The target is a DUF6973 domain-containing protein from Flavobacteriaceae.

Target sequence: MKIWSRLKKLSIKQLLNLGVVFIQRPLLIRPTLKATSKTMSISQKEFGSAQHKNGKPNAFRHALWNILLANVAYTKNEAAATDWAEQVTTLHEKLAPNAPLETVMDLHNNMVGRQFFSETLDLSEKELIQFLKEKSSNAKQITKVEDVERYPNELVYI

Starting minibinder sequence: SEEELAERILREEPTPLGYSLVIEIYMFAHDDSEDEERAERYLARMERLMDEFLELVERLRRER

Modelled complex:
């Protein structure tokens, strides 16, 4: 709902200037849609509606999303895979602007999720879920934008 | 509404670029949806638009 009300005010030129990611890699569109849907399904099963708040379940969802997106683009190059995840999730934050603290939290958790990618490559889906539940259960609370600098390798929540 | 925005984009930019933009917007609306039925509707719209996108790309390729 929020995303549509803000985007309606922009011209087509302005919308295109925010970025168009899928045109670069059109073969990744369907796998990316599937990864996004799977992220939502898993997060709903594990946490219900809490996944949409600003707590630890939201940190879980963002980390999972980045890992599944990186898997979509992975062949042999981890950096290229996490670059795809970064492009998709960064565009999401641009298209769905939030309060500054929420935006910083989400970008941070996206980045930390991408950091987990290499150590999650060999994990089954069950193992990945458990790994991320442990990371998100240990997430650190932030109250201001600069707090993320204290936790460069840990998930955060508000 | 979201359909009105999507219709506007495709009306003004009826190209693979416009379709890519609409698909991206629907994906993020799906991700942000707290209502499971609404999320499923966004997914269905994305699937239909993907079919149209691929058909358009194929048609443009044949016309070259």
């Amino acid at each position: 709902m929020k995303i549509w009300s803000r985007l309606k005010k922009l011209s087509i030129k302005q919308l295109l200037n925010l970025g168009v990611v899928f045109i670069q890699r059109p073969l990744l569109i369907r796998p990316t849609l599937k990864a996004t849907s799977k992220t939502m399904s898993i997060s709903q099963k594990e946490f219900g509606s809490a996944q949409h708040k600003n707590g630890k379940p939201n940190a879980f969802r963002h980390a999972l999303w980045n890992i599944l997106l990186a898997n979509v683009a992975y062949t042999k190059n981890e950096a290229a895979a996490t670059d795809w995840a970064e492009q998709v999730t960064t565009l999401h934050e641009k298209l769905a602007p939030n309060a500054p603290l929420e935006t910083v939290m989400d970008l941070h958790n996206n980045m930390v999720g991408r950091q987990f990618f290499s150590e999650t490559l060999d994990l089954s889906e069950k193992e990945l879920i458990q790994f991320l539940k442990e990371k998100s259960s240990n997430a650190k609370q932030i109250t201001k934008v600069e707090d993320v600098e204290r936790y460069p390798n840990e998930l955060v929540y508000i | 509404s979201e359909e009105e925005l999507a219709e506007r984009i495709l009306r003004e930019e009826p190209t693979p670029l416009g379709y890519s933009l609409v698909i991206e917007i629907y994906m993020f609306a799906h991700d942000d949806s707290e209502d499971e039925e609404r999320a499923e509707r966004y997914l269905a719209r994305m699937e239909r638009l993907m079919d149209e996108f691929l058909e358009l790309v194929e048609r443009l390729r044949r016309e070259r």

All structures and outcomes here come from computation, not from experiment.

Q: Does predicted binding go down after the binder mutation E24M?

A: Yes, it goes down. E24, on the binder's second helix, lies against target V20, V21, F22 and L91 and hydrogen-bonds to the backbone of V21 and F22. Methionine cannot replace those bonds, but the mutant has no reliable modelled placement, so the cause is uncertain. The starting sequence remains the working design.

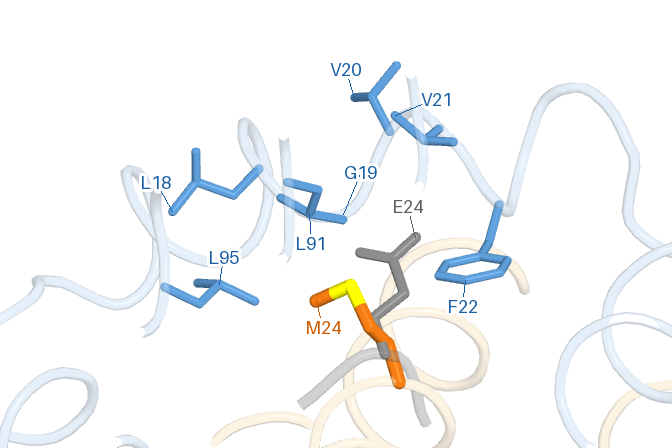
E24M beside target V20, V21, F22 and L91, with the old side chain gray, the new one orange and target residues blue. Only one of the repeated predictions is pictured each time, with dashes for its possible hydrogen bonds; the text counts only contacts that most of the models share.

Q: How does S20M/F28L stack up against the working design?

A: It is predicted to fall behind. On helix 2, S20 touches target I23, while F28 sits among target W65, V88, L91, H92 and L95. Leucine may fill that pocket less well, or methionine may crowd position 20. The mutant cannot be placed with confidence, and neither mutation is kept.

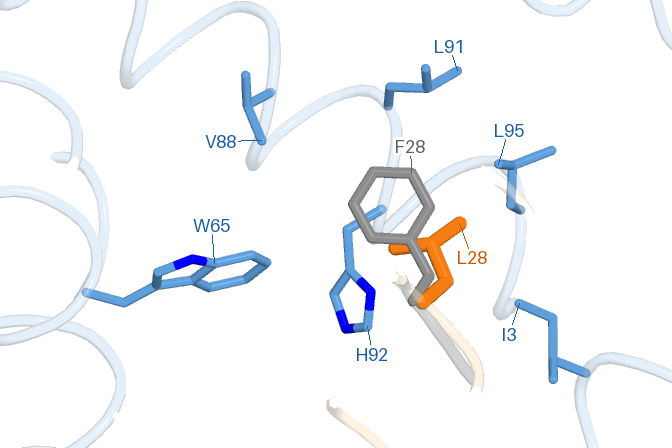
F28L laid onto the earlier design's pose, near target W65, L91, H92 and L95.

Q: Is L21A/M50I expected to bind the target worse?

A: No, better. On helix 2, alanine keeps target L16 but gives up L15. On helix 3, isoleucine meets target I29 and R30 as methionine did. Binder L17 and S20 now reach target G19, so a smaller residue 21 may let the helix settle closer, though neither mutation can be credited alone. Both enter the working design.

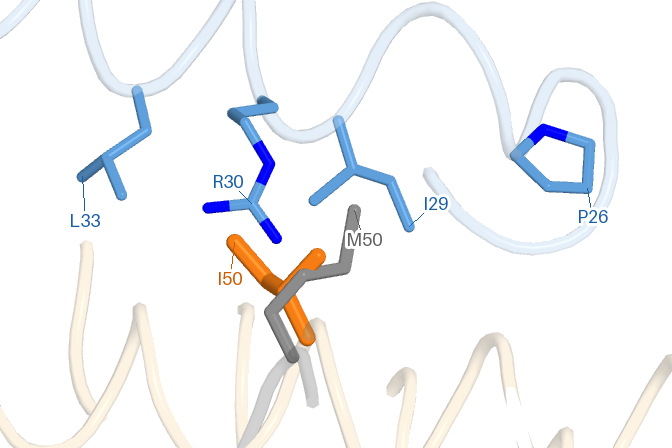
M50I beside target P26, I29, R30 and L33.

Q: How does D31R fare against the working design?

A: It fares far better in the prediction. In the working design, D31 on helix 2 touches and hydrogen-bonds to target H92. Arginine lies against target T36, W65 and H92 and hydrogen-bonds to H62, while binder M27 gains target T32 and T36. The longer reach apparently outweighs the nearby positive charge of target R61. D31R is carried forward.

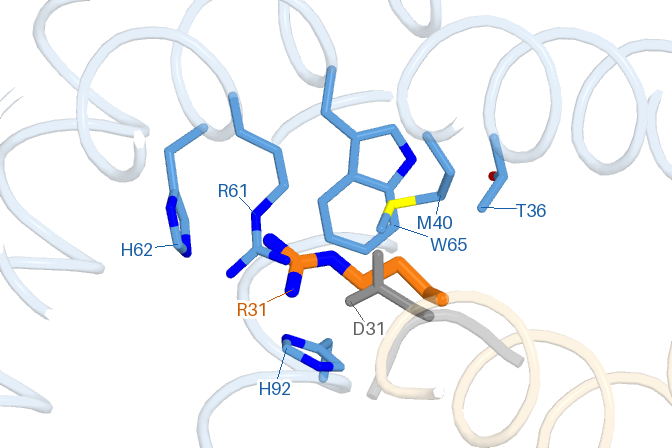
D31R among target T36, R61, H62, W65 and H92.

Q: True or false: E2I/E24L would cost the binder some of its binding.

A: False; it gains predicted binding. On helix 1, I2 loses glutamate's hydrogen bond to target W4 but touches both W4 and M1. On helix 2, L24 trades hydrogen bonds to the target backbone for nonpolar contact with L18, V21, F22 and L91. A better match to these greasy surfaces probably repays the lost bonds. The pair joins the working design.

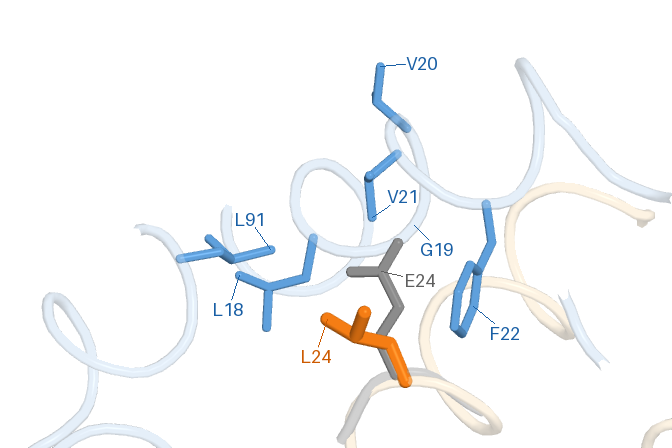
E24L beside target L18, V21, F22 and L91.

Q: Does F28Q/A29N lower the predicted binding?

A: Yes, it does. On helix 2, Q28 hydrogen-bonds to target H92 but loses the phenyl ring's contacts with target W65 and L91. N29 touches target M1 as alanine did. A polar amide in a largely hydrophobic pocket is a plausible cause, although the two mutations are not separated. Both are dropped.

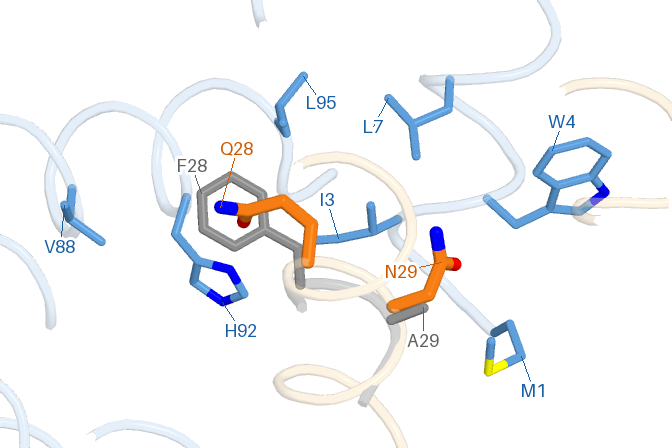
F28Q/A29N near target M1, I3, H92 and L95.

Q: Where does S1Y/I2V stand relative to the working design?

A: Behind it, according to the prediction. At the binder's N-terminus, serine and tyrosine alike only graze target W4. Valine, one carbon smaller than isoleucine, keeps target M1 but no longer reaches W4, which may explain the decline. The working design keeps S1 and I2.

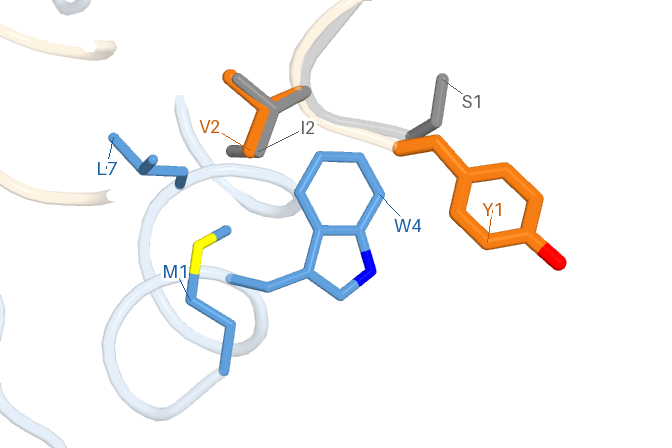
S1Y/I2V beside target M1, W4 and L7.

Q: Will L17Y/L54E bind worse in the model?

A: No, about equally. L17 on helix 2 spans target L16, G19, V20 and I23, whereas tyrosine retains only I23. On helix 3, E54 forms a salt bridge with target R30, which leucine hardly reached. The loss and the gain may cancel, and the pair is not adopted.

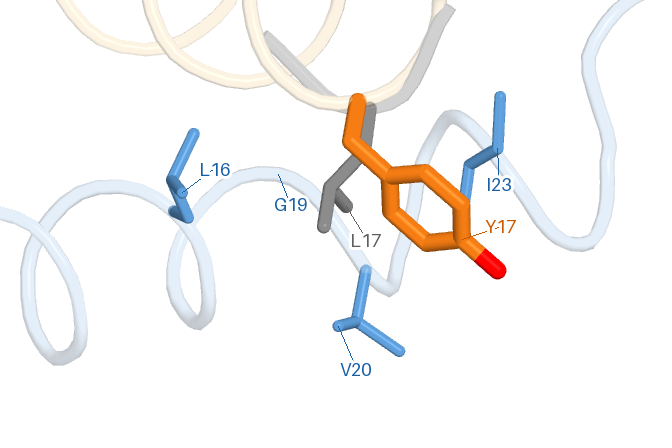
L17Y beside target L16, G19, V20 and I23.

Q: Briefly, how does A21M/E34D fare?

A: It is predicted to fare worse. On helix 2, methionine exchanges alanine's contact with target L16 for L15, L18 and G19, and binder I25 loses target L18. In the following loop, D34 touches target H52 as glutamate did. Bulk at 21 may disturb the neighbouring packing, so this could be a matter of size. Neither mutation stays.

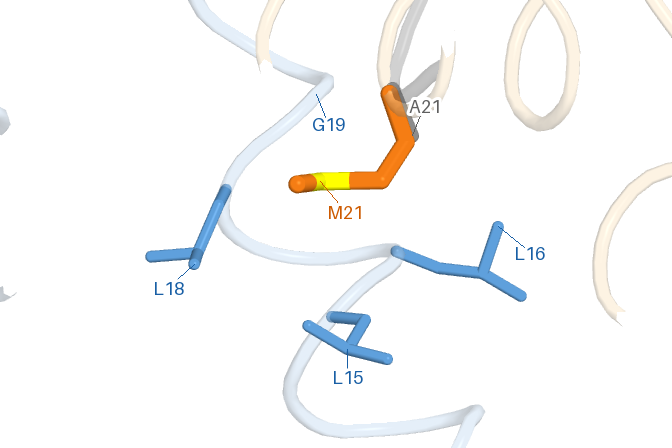
A21M beside target L15, L16, L18 and G19.

Q: True or false: M27Y would weaken binding.

A: True, predicted binding is lost. M27 on helix 2 fits against target F22, T32 and T36. Tyrosine instead meets target L33 and T36 and hydrogen-bonds to S37, while binder I23, I25 and F28 lose target F22, L18 and W65, respectively. The rigid ring seems to shift the helix, and methionine is retained.

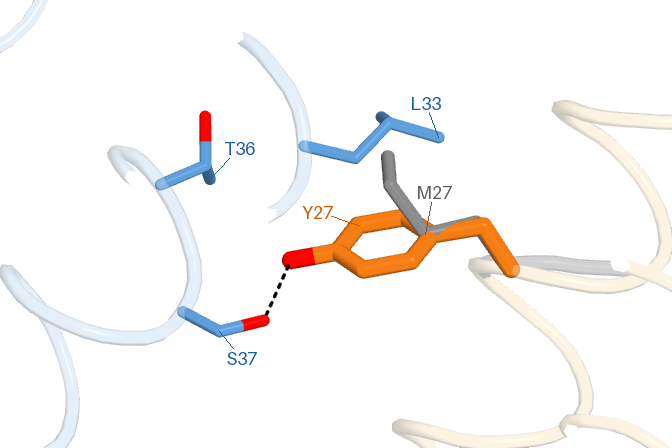
M27Y near target L33, T36 and S37, with the old binder laid onto the new pose.

Q: After M27L/E34R, does modelled binding drop?

A: No, it stays level. Leucine preserves methionine's contacts with target F22, T32 and T36 and adds L33, suggesting that an aliphatic side chain suits this site. R34 in the binder loop still touches target H52 but sits near the like charge of target K2. The working design is unchanged.

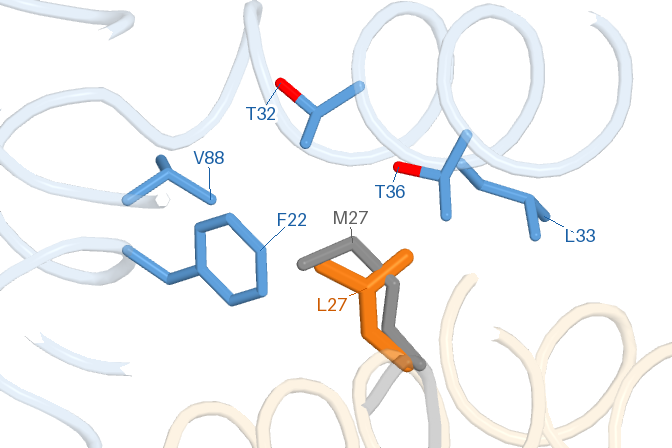
M27L among target F22, T32, L33 and T36.

Q: How does L43H compare with the working design on binding?

A: The prediction puts them roughly level. Histidine on helix 3 keeps leucine's contact with target L33 and adds a hydrogen bond to target S37. That bond may only repay the cost of taking polar groups out of water. L43 stays.

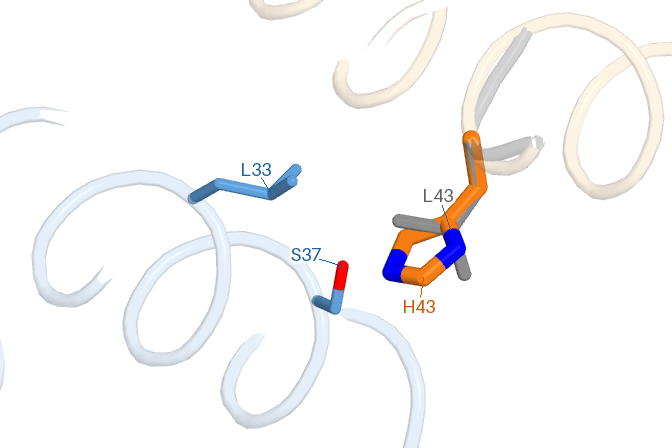
L43H beside target L33 and S37.

Q: Is Y42F going to bind worse?

A: No, it is expected to bind about equally. Either ring at this helix 3 position rests against target M1. Tyrosine's hydroxyl makes no hydrogen bond to the target in the working design, which probably explains why removing it matters so little. The mutation is not taken up.

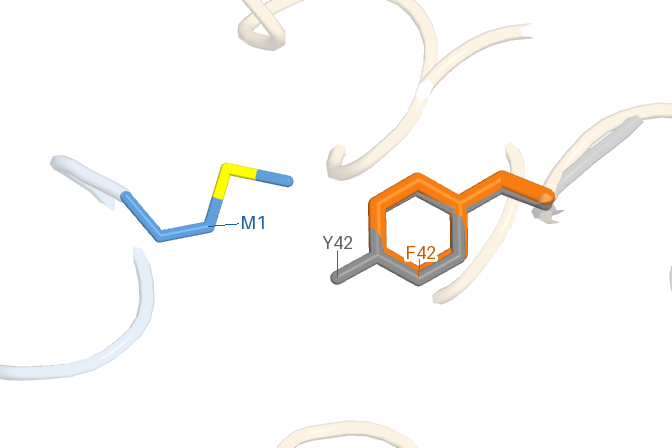
Y42F beside target M1.

Q: How would you sum up L5I against the working design?

A: It fares about equally in the model. On helix 1, isoleucine keeps leucine's contacts with target W4 and L15 and adds L7. Binder R8 gains a hydrogen bond to the backbone of target L10, but binder I2 loses target W4. It looks like an even trade, and L5 remains.

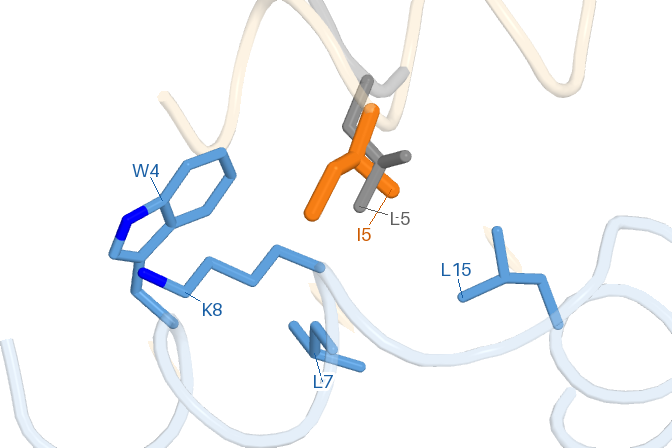
L5I near target W4, L7 and L15.

Q: True or false: S20T would give up some binding.

A: False; predicted binding is retained. S20 on helix 2 touches target G19. Threonine also hydrogen-bonds to that glycine's backbone and reaches target F22 and I23. The contacts do not explain why these additions bring no benefit. The working design keeps serine.

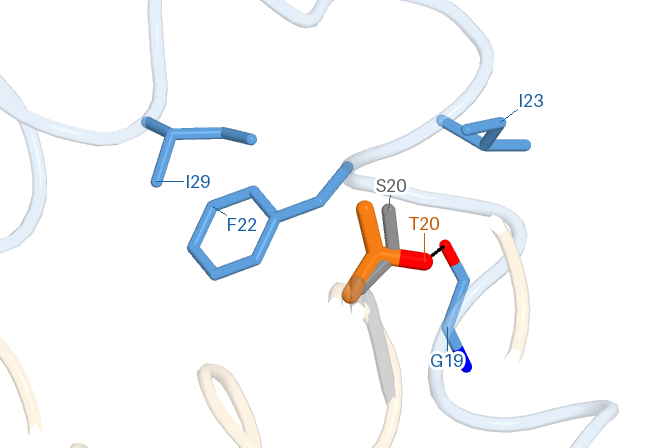
S20T beside target G19, F22 and I23.

Q: Does computed binding fall with L24E/R31Y?

A: No, it holds level. On helix 2, glutamate loses leucine's contacts with target L18, V21 and L91 but hydrogen-bonds to the backbone of F22. Y31 keeps target T36, W65 and H92, adds M40, and hydrogen-bonds to R61 instead of H62. Relief of charge repulsion at 31 might offset poorer packing at 24, or both mutations might be neutral. Neither is carried forward.

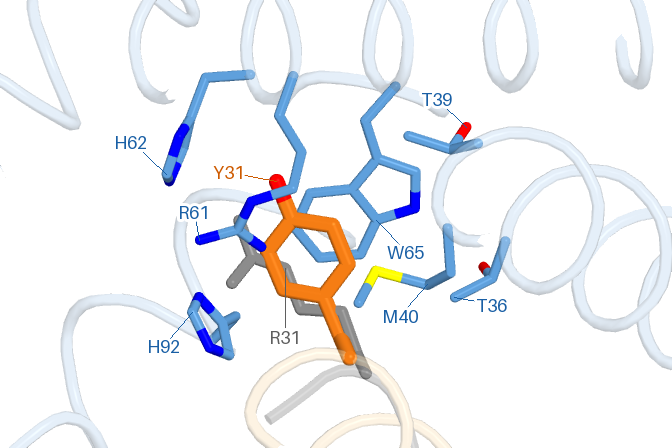
R31Y among target T36, M40, R61, H62, W65 and H92.

Q: How does I9L/F28W measure up to the working design?

A: It comes out behind in predicted binding. On helix 1, L9 keeps target L15 and adds I12 and L16. On helix 2, tryptophan gains target I3 and L18 but loses W65, and binder D32 loses its packing against target H92. The larger ring may fit the pocket less well, though L9 could share the blame. Both are set aside.

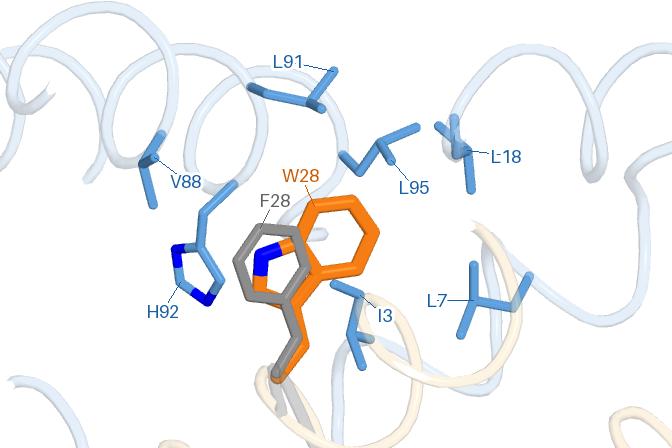
F28W among target I3, L18, L91, H92 and L95.

Q: Should we expect E47S to bind worse?

A: No, the prediction is about equal. E47 on helix 3 forms a salt bridge with target R30 and touches target L33, while serine only brushes R30. Binder D51 also pairs with that arginine, which may make the bridge from 47 dispensable. The working design keeps E47.

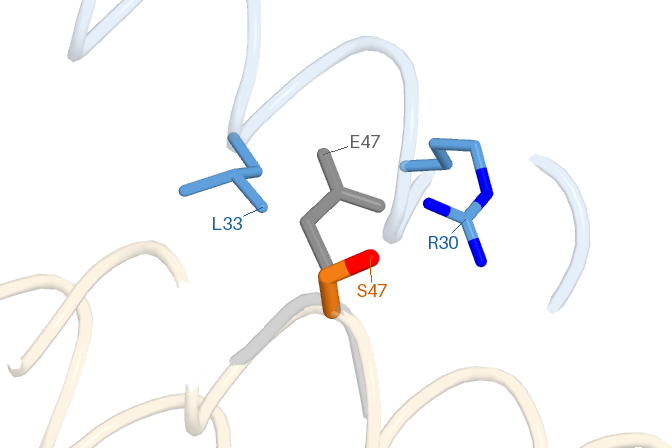
E47S beside target R30 and L33.

The best design of the series is E2I/L21A/E24L/D31R/M50I, which is predicted to bind far better than the start and has a confidently modelled interface.

Final sequence: SIEELAERILREEPTPLGYSAVILIYMFAHRDSEDEERAERYLARMERLIDEFLELVERLRRER

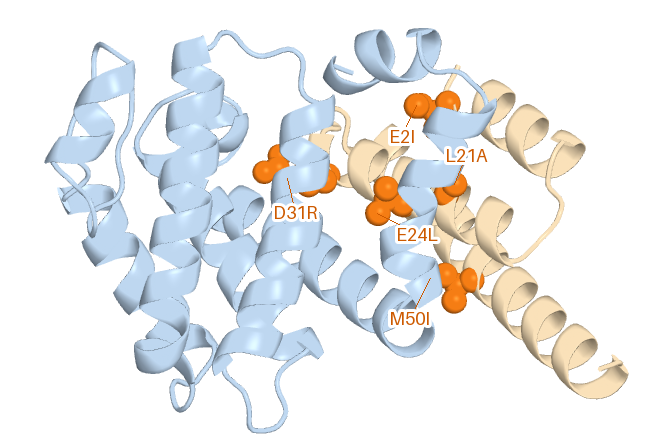
The whole final complex, with the target pale blue, the binder pale orange and side chains that differ from the start as orange spheres.

The predictions favor a binder whose second helix carries the interface with a mostly hydrophobic face. Leucine at 24 lies against target L18, V21, F22 and L91, methionine or leucine at 27 meets target F22, T32 and T36, and phenylalanine at 28 fills the target pocket of W65, L91, H92 and L95. The clearest single preference is at 31, for a long side chain that reaches target T36, W65 and H92 and can also hydrogen-bond. Arginine does this, as does tyrosine in a mutant that also carries L24E.

Around that core, the favored binder has small residues at 20 and 21, isoleucine at 2 against target M1 and W4, isoleucine at 50 against target I29, and an acidic residue near target R30. The gains at 2, 21, 24 and 50 come from paired mutations, so their individual shares are unknown. Binder positions 5, 42, 43 and 47 tolerate the substitutions tried.

The predictions disfavor methionine at 24, tyrosine at 27, and every paired mutant that replaces F28, puts methionine at 20 or 21, or shortens I2. An extra hydrogen bond is not enough by itself, especially when it comes at the expense of the central helix's fit.